Designing a nanobody against a MarR family regulator

The target is a bacterial DNA-binding transcriptional regulator of the MarR family.

Target sequence: MNSRKFFYDFGKALYHVDSFYDEFAKQSNVSSSLLWVLYALNDGNSHTQIEISNDWELPKTTVNTVIKDIQKEGYVELVPIKGKRREMSIVLTESGKAFADNVLSDLYRKEEEVFKLLSPKEQEIVMVLEKLARKLKEED

Starting nanobody, numbered sequentially: QLQLVESGGGLVQAGGSLRLSCTASGSTYAMGWFRQGPGKEREFVAVIFLKNGKTYYVDSVKGRFTISRDNAKNTLYLQMNSLKSEDTAVYYCAANSASDPIRLYWGKGTRVTVSS

Predicted complex (target, then binder):
Amino acid sequence: MNSRKFFYDFGKALYHVDSFYDEFAKQSNVSSSLLWVLYALNDGNSHTQIEISNDWELPKTTVNTVIKDIQKEGYVELVPIKGKRREMSIVLTESGKAFADNVLSDLYRKEEEVFKLLSPKEQEIVMVLEKLARKLKEED
Amino acid sequence: QLQLVESGGGLVQAGGSLRLSCTASGSTYAMGWFRQGPGKEREFVAVIFLKNGKTYYVDSVKGRFTISRDNAKNTLYLQMNSLKSEDTAVYYCAANSASDPIRLYWGKGTRVTVSS
Repeated sequence: MNSRKFFYDFGKALYHVDSFYDEFAKQSNVSSSLLWVLYALNDGNSHTQIEISNDWELPKTTVNTVIKDIQKEGYVELVPIKGKRREMSIVLTESGKAFADNVLSDLYRKEEEVFKLLSPKEQEIVMVLEKLARKLKEED
Repeated sequence: QLQLVESGGGLVQAGGSLRLSCTASGSTYAMGWFRQGPGKEREFVAVIFLKNGKTYYVDSVKGRFTISRDNAKNTLYLQMNSLKSEDTAVYYCAANSASDPIRLYWGKGTRVTVSS
């Protein structure tokens, strides 16, 4: 196997995985951006808009728009961060947690089913993907 | 536009029970209850999702309130038992339409007063 064939096949595999999530968002009547913001927020922790943008590769303006929309419906609150004047933490409200859980529940179930099919060795692919992403982004 | 009509509010003594109803004009993704007490912001009470029947409650009402739905009548219920003076509020039915699950539609509310 050479690098050209490897990265060609790798790219196709990534798009196949990504297309599942895009189709899930479409069938759920939510935008892909909203899906990923909910996914990011529904881990039991607080996050900033910058963290969500960086962790999920979403444009900062897109994250800001989604947060404003869900704040308007009462799904999130912005909470001051101790020692920071301009940074706000984003947390799901009780209704926001219910909404996020319901949007994501079938996705979590499907992910759990697929995860059970992976061997412990295959589950290590996450570390390989993180290494590839880091190395591809490094300046020469 | 989804329309929601609540009923069943009234005056009840502390420790008593009351059942609220809400009828929806169309298909819903989720239906729930919010309430607004005197001088307070509107707060989440409970929700039920049509797809899987899953329910969520605010902690202050767990074990006392039960949310349910009659699919044939397209009607949401909130059974409120062991009522406390703190439960005094206007109760609003809320729902998402099946076509736009993020957006909430609201009823006009039904008043519940719990007396000592």

All structures and binding effects here are a model's predictions, not measurements.

Trial 1. Q: Binder Arg103 and Leu104 both graze target Glu73, and Leu104 also brushes target Tyr75. Relative to the starting parent, is the Arg103His, Leu104Asn variant a tighter or looser binder? A: Neither; predicted affinity is about the same, so the parent stays. Both new residues hydrogen-bond to target Glu73, and Asn104 also to target Tyr75. These bonds may only repay the cost of shedding water.

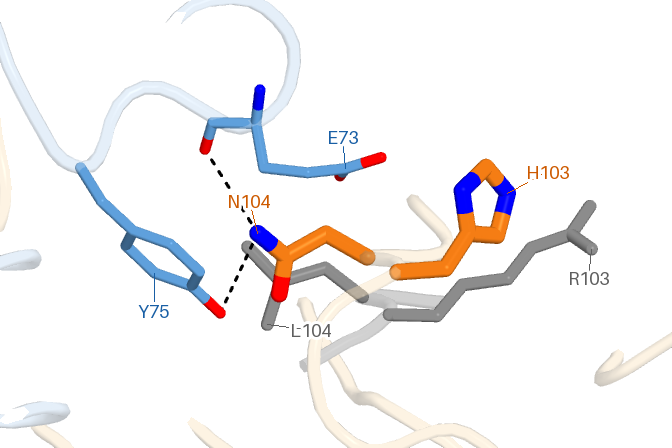
Arg103His and Leu104Asn beside target Glu73 and Tyr75, with old side chains gray, new ones orange and target residues blue. Here and below, any dashes link polar atoms that lie close in one sampled model; the description keeps to bonds found in a majority of the models.

Trial 2. Q: Binder Tyr56 rests against target Ala98 and Asp101, while binder Asn96 skims target Tyr75. Is the Tyr56Val, Asn96Asp variant worth pursuing? A: No, it is predicted to bind worse. The model cannot place it reliably, so its contacts are unknown. Valine may be too short to replace the ring, or the new charge may be unwelcome.

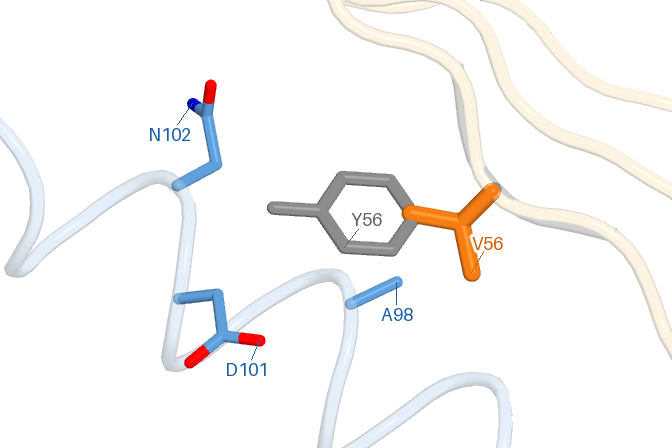
Tyr56Val laid onto the parent's pose, near target Ala98, Asp101 and Asn102.

Trial 3. Q: Binder Phe49 lies against target Ala98 and Asn102, and binder Asn96 just reaches target Tyr75. What do Phe49Leu and Asn96Asp do to binding? A: They weaken predicted binding, and no dependable pose emerges. Leucine may cover this helix less well than a flat ring, though Asn96Asp, shared with the previous trial, is also suspect.

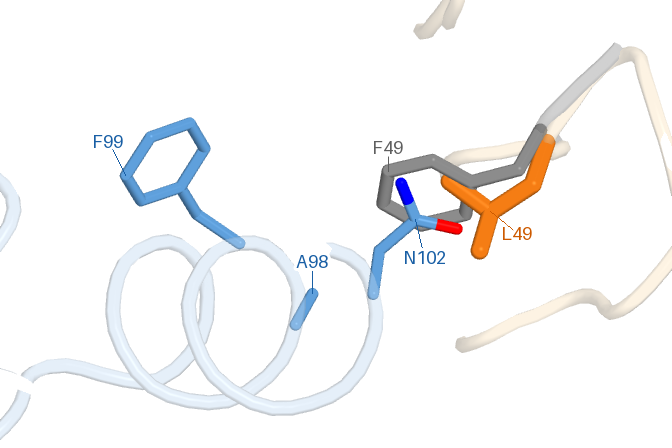
Phe49Leu laid onto the parent's pose, near target Ala98, Phe99 and Asn102.

Trial 4. Q: Binder Phe49 meets target Ala98 and Asn102, while binder Asn52 brushes target Asn102 and Ser105. Does the Phe49Met, Asn52Tyr variant bind more tightly or loosely than the parent? A: More loosely, the model predicts. Its placement is uncertain; losing the rigid ring at 49 or adding bulk at 52 could be responsible.

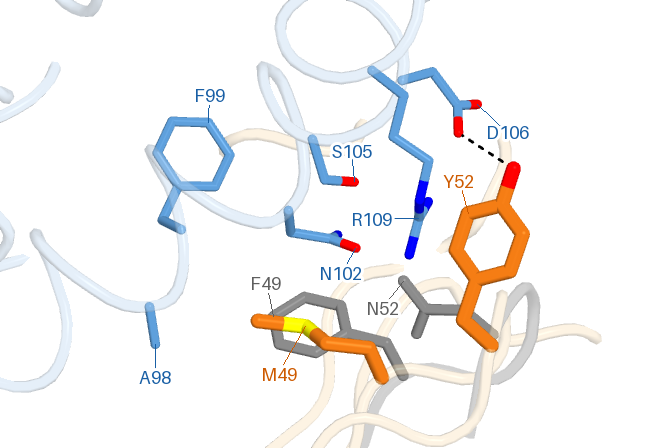
Phe49Met and Asn52Tyr near target Ala98, Asn102, Ser105 and Asp106.

Trial 5. Q: Binder Phe49 leans on target Ala98 and Asn102, and binder Leu104 grazes target Glu73 and Tyr75. Is the Phe49Tyr, Leu104Asn variant worth pursuing? A: Yes, it is predicted to bind better and becomes the parent. Tyr49 keeps the ring's contacts and adds hydrogen bonds to the backbone of target Ala98 and Phe99. Asn104 bonds to target Glu73 and Tyr75. Since Asn104 brings no gain alongside His103 in trial 1, the new hydroxyl is the likelier cause, though neither swap is tested alone.

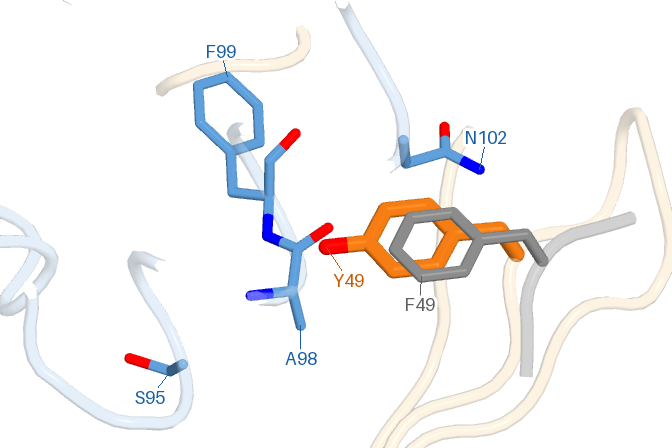
Phe49Tyr near target Ser95, Ala98, Phe99 and Asn102.

Trial 6. Q: Binder Tyr49 bonds to the backbone of target Ala98 and Phe99, and binder Lys51 forms a salt bridge with target Asp106. What do Tyr49Trp and Lys51Asp do to binding? A: They weaken predicted binding greatly. The model settles on no clear arrangement. Tryptophan is bulkier and lacks the hydroxyl, while Asp51 probably turns attraction into repulsion.

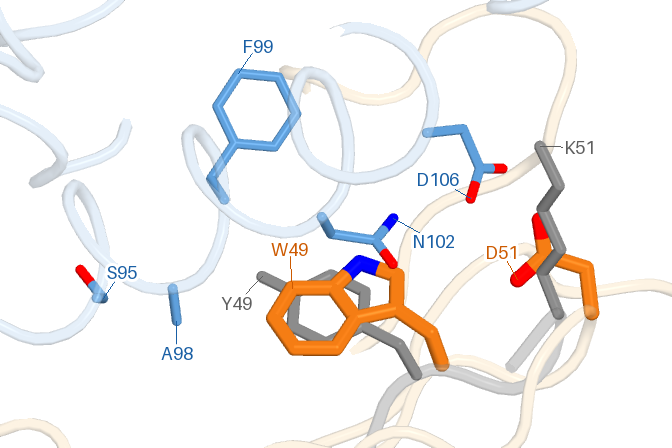
Tyr49Trp and Lys51Asp near target Ala98, Phe99, Asn102 and Asp106.

Trial 7. Q: Binder Arg103 skims target Glu73, while binder Asn104 hydrogen-bonds to target Glu73 and Tyr75. Is the Arg103Asn, Asn104Tyr variant tighter or looser than the parent? A: Much looser, by prediction, with no trustworthy pose. A stiff ring may fit poorly at 104, and removing a positive charge near the target's glutamate may add to the loss.

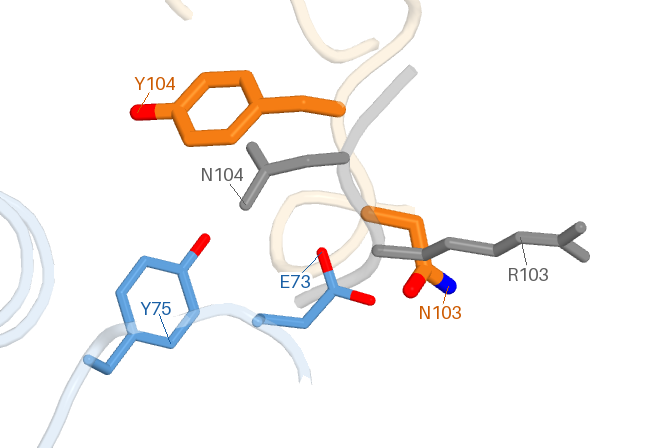
Arg103Asn and Asn104Tyr beside target Glu73 and Tyr75.

Trial 8. Q: Binder Tyr29 hydrogen-bonds to target Asn102, and binder Tyr49 to the backbone of target Ala98 and Phe99. Is the Tyr29Asp, Tyr49Phe variant worth pursuing? A: No, its computed binding is far worse. Its contacts cannot be read reliably, but phenylalanine has no hydroxyl to offer the backbone, and aspartate may fall short of tyrosine's reach.

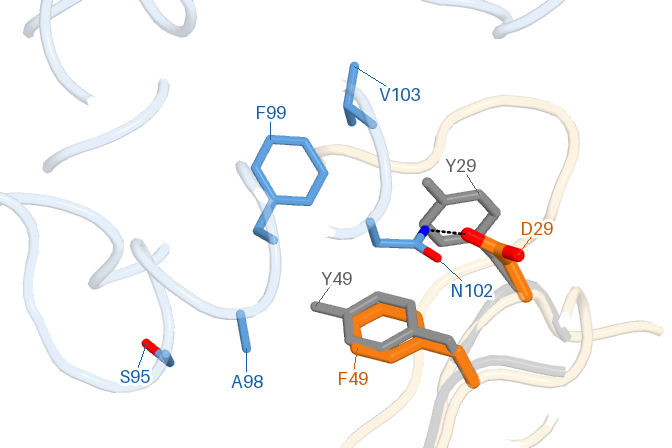
Tyr29Asp and Tyr49Phe near target Ala98, Phe99, Asn102 and Val103.

Trial 9. Q: Binder Asn96 lightly contacts target Tyr75, and binder Asn104 bonds to target Glu73 and Tyr75. What do Asn96Gln and Asn104Arg do to binding? A: They strengthen predicted binding greatly, and this variant becomes the parent. Both new residues lie against target Tyr75, and Gln96 hydrogen-bonds to it. Arg104 keeps the bonds to target Glu73 and adds one to target Ser95. Elsewhere, binder Lys54 bonds to target Ser105, the backbone of binder Pro101 bonds to target Tyr75, and binder Ile102 meets target Glu73. Longer polar side chains seem to combine reach with packing, though the credit belongs to the pair.

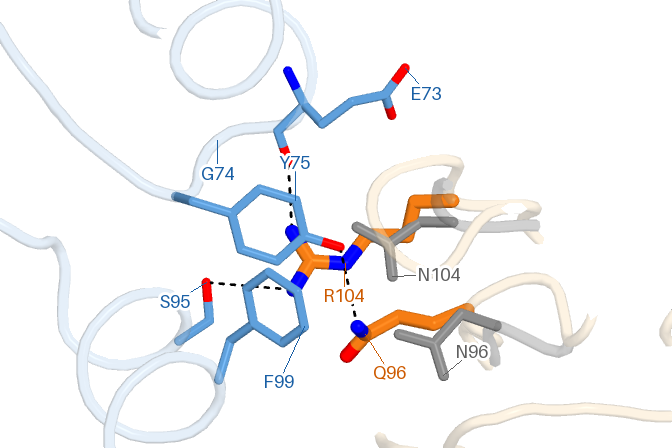
Asn96Gln and Asn104Arg near target Glu73, Tyr75 and Ser95.

Trial 10. Q: Binder Tyr29 now rests on target Phe99 and bonds to target Asn102, while binder Ala98 grazes target Asn29. Is the Tyr29Val, Ala98Ser variant tighter or looser than the parent? A: Looser, the model predicts. Binder Ser98 makes a backbone hydrogen bond to target Asn29, but Val29 finds no lasting contact, probably because it is too short. Binder Asp59 also approaches target Glu94, a like charge.

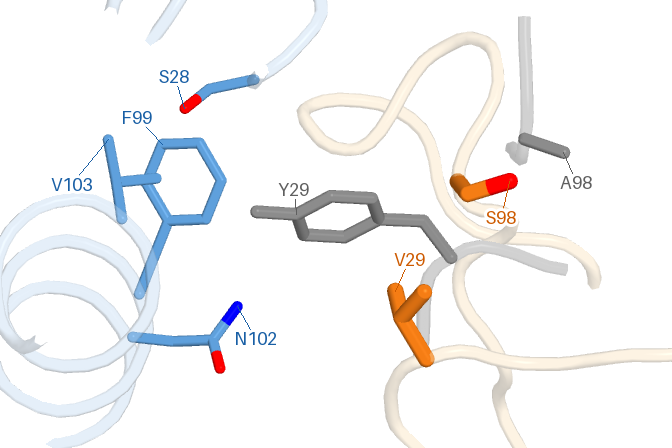
Tyr29Val and Ala98Ser near target Ser28, Phe99 and Asn102.

Trial 11. Q: Binder Tyr49 covers target Ala98, Phe99 and Asn102, and binder Arg104 spans target Glu73, Tyr75 and Ser95. Is the Tyr49Ile, Arg104Leu variant worth pursuing? A: No, it is expected to bind far worse. No convincing complex emerges, plausibly because neither new side chain can form the hydrogen bonds its predecessor makes.

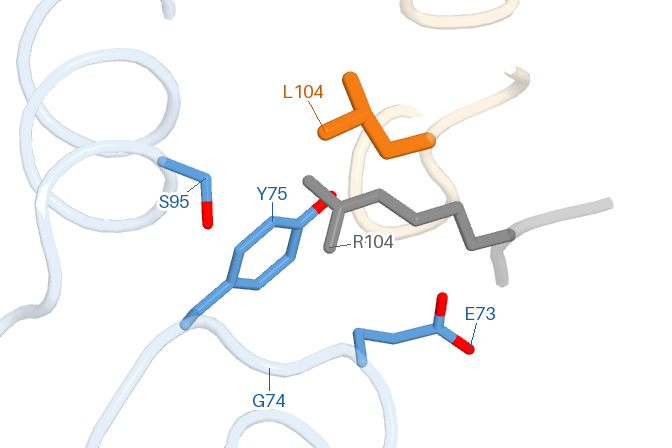
Arg104Leu near target Glu73, Tyr75 and Ser95.

Trial 12. Q: Binder Gln96 bonds to target Tyr75, and binder Arg104 to target Glu73 and Ser95. What do Gln96Met and Arg104Met do to binding? A: They sharply weaken modelled binding and leave the pose unresolved. Methionine is long and flexible but largely nonpolar, which suggests that at least one of these positions needs a polar tip.

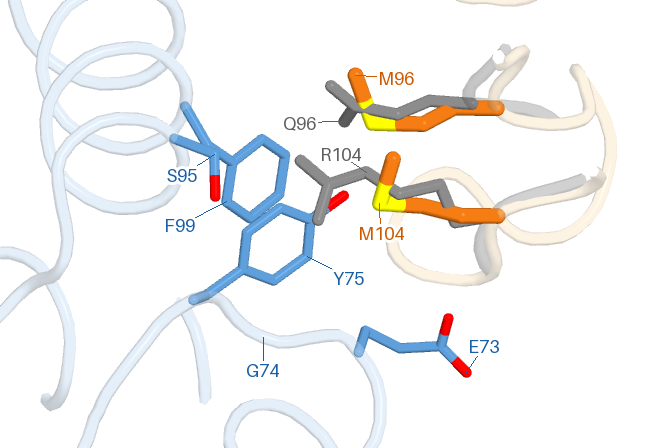
Gln96Met and Arg104Met near target Glu73, Tyr75, Ser95 and Phe99.

Trial 13. Q: Binder Asn52 bonds to target Asn102, and binder Arg104 engages target Glu73, Tyr75 and Ser95. Is the Asn52His, Arg104Asn variant tighter or looser than the parent? A: Looser, by prediction. His52 bonds to target Asp106 instead. Asn104 bonds to target Glu73 and Tyr75 but lacks arginine's packing and its link to target Ser95. The shorter reach may matter, and new salt bridges from binder Lys51 and Lys54 to target Asp106 and Asp101 do not compensate.

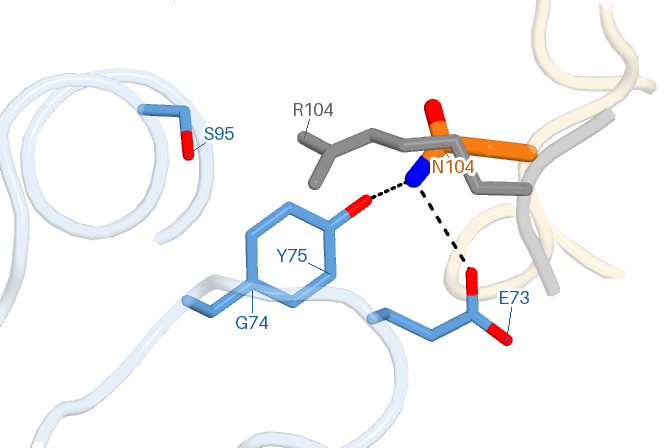
Arg104Asn near target Glu73, Tyr75 and Ser95.

Trial 14. Q: Again, binder Asn52 holds target Asn102, and binder Arg104 meets target Glu73, Tyr75 and Ser95. Is the Asn52Tyr, Arg104Tyr variant worth pursuing? A: No, predicted binding is far worse. Tyr52 bonds to target Asp106 and Arg109, while Tyr104 merely leans on target Tyr75. Losing the bonds to target Glu73 and Ser95 probably outweighs any gain, though Tyr52 may itself be harmful.

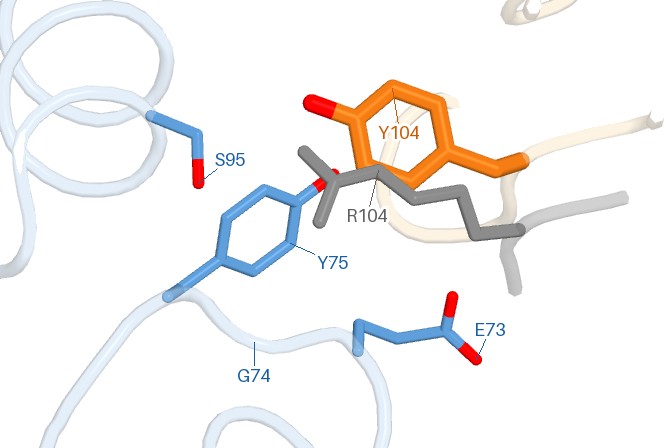
Arg104Tyr near target Glu73, Tyr75 and Ser95.

Trial 15. Q: Binder Tyr56 sits against target Ala98 and Asp101, and binder Arg103 brushes target Glu73. What do Tyr56Leu and Arg103Lys do to binding? A: They weaken computed binding greatly. Lys103 keeps the charge and the faint contact, but Leu56 reaches only target Ala98, and binder Asn52 and Lys54 lose their hydrogen bonds to the target. The missing ring seems the likelier cause, although the swaps are not separated.

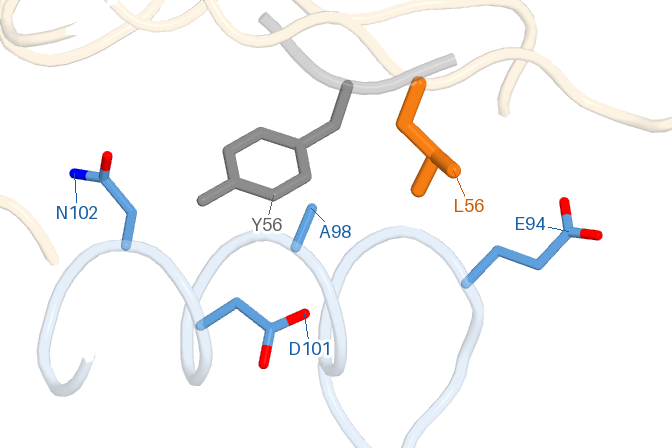
Tyr56Leu near target Glu94, Ala98 and Asp101.

Trial 16. Q: Binder Tyr29 contacts target Phe99 and Asn102, while binder Gln96 both bonds to and rests on target Tyr75. Is the Tyr29Asp, Gln96Asn variant tighter or looser than the parent? A: Looser, the model predicts. Asp29 hardly reaches target Asn102, and Asn96 keeps the hydrogen bond without the packing. Both side chains are probably too short.

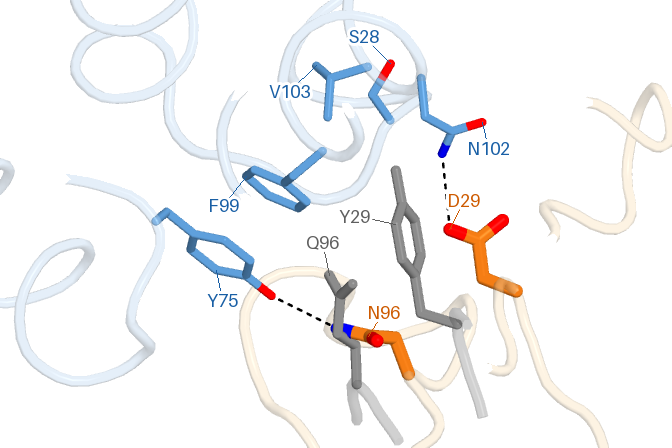
Tyr29Asp and Gln96Asn near target Tyr75, Phe99 and Asn102.

The best design comes from trial 9 and differs from the start by Phe49Tyr, Asn96Gln and Leu104Arg. It is predicted to bind far better than the start, with moderate confidence in the modelled interface.

Final sequence: QLQLVESGGGLVQAGGSLRLSCTASGSTYAMGWFRQGPGKEREFVAVIYLKNGKTYYVDSVKGRFTISRDNAKNTLYLQMNSLKSEDTAVYYCAAQSASDPIRRYWGKGTRVTVSS

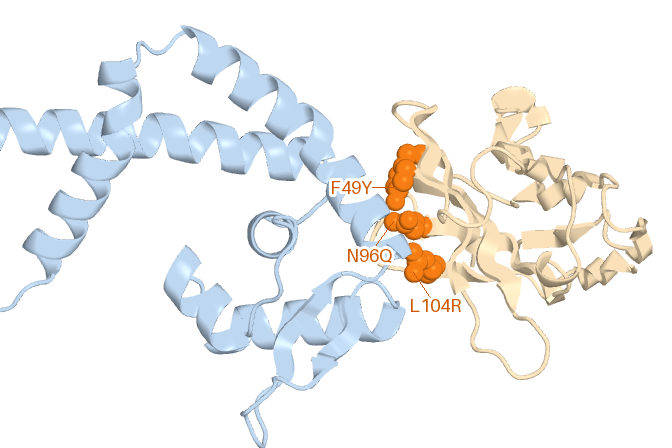
The final complex, with the target pale blue, the binder pale orange and the changed side chains as orange spheres.

The predictions favor binder tyrosines along the target helix bearing Ala98, Phe99, Asp101 and Asn102. Tyr49 offers a ring plus a hydroxyl for the backbone, while Tyr29 and Tyr56 extend the coverage. Around target Tyr75, they favor long polar side chains: glutamine at binder position 96 and arginine at 104, which also links target Glu73 and Ser95. Binder Phe34, Phe44, Val58, Pro101 and Ile102 supply nonpolar contact, and Lys54 a hydrogen bond, though none is varied.

Because the swaps come in pairs, the cautions are inferences. The predictions disfavor smaller side chains at binder positions 29 and 56, aliphatic ones or tryptophan at 49, acids at 51 and 96, rings in place of Asn52, and nonpolar or aromatic residues at 104. Extra hydrogen bonds or salt bridges do not ensure a predicted gain; the model seems to reward side chains that both lie against the target and hydrogen-bond to it.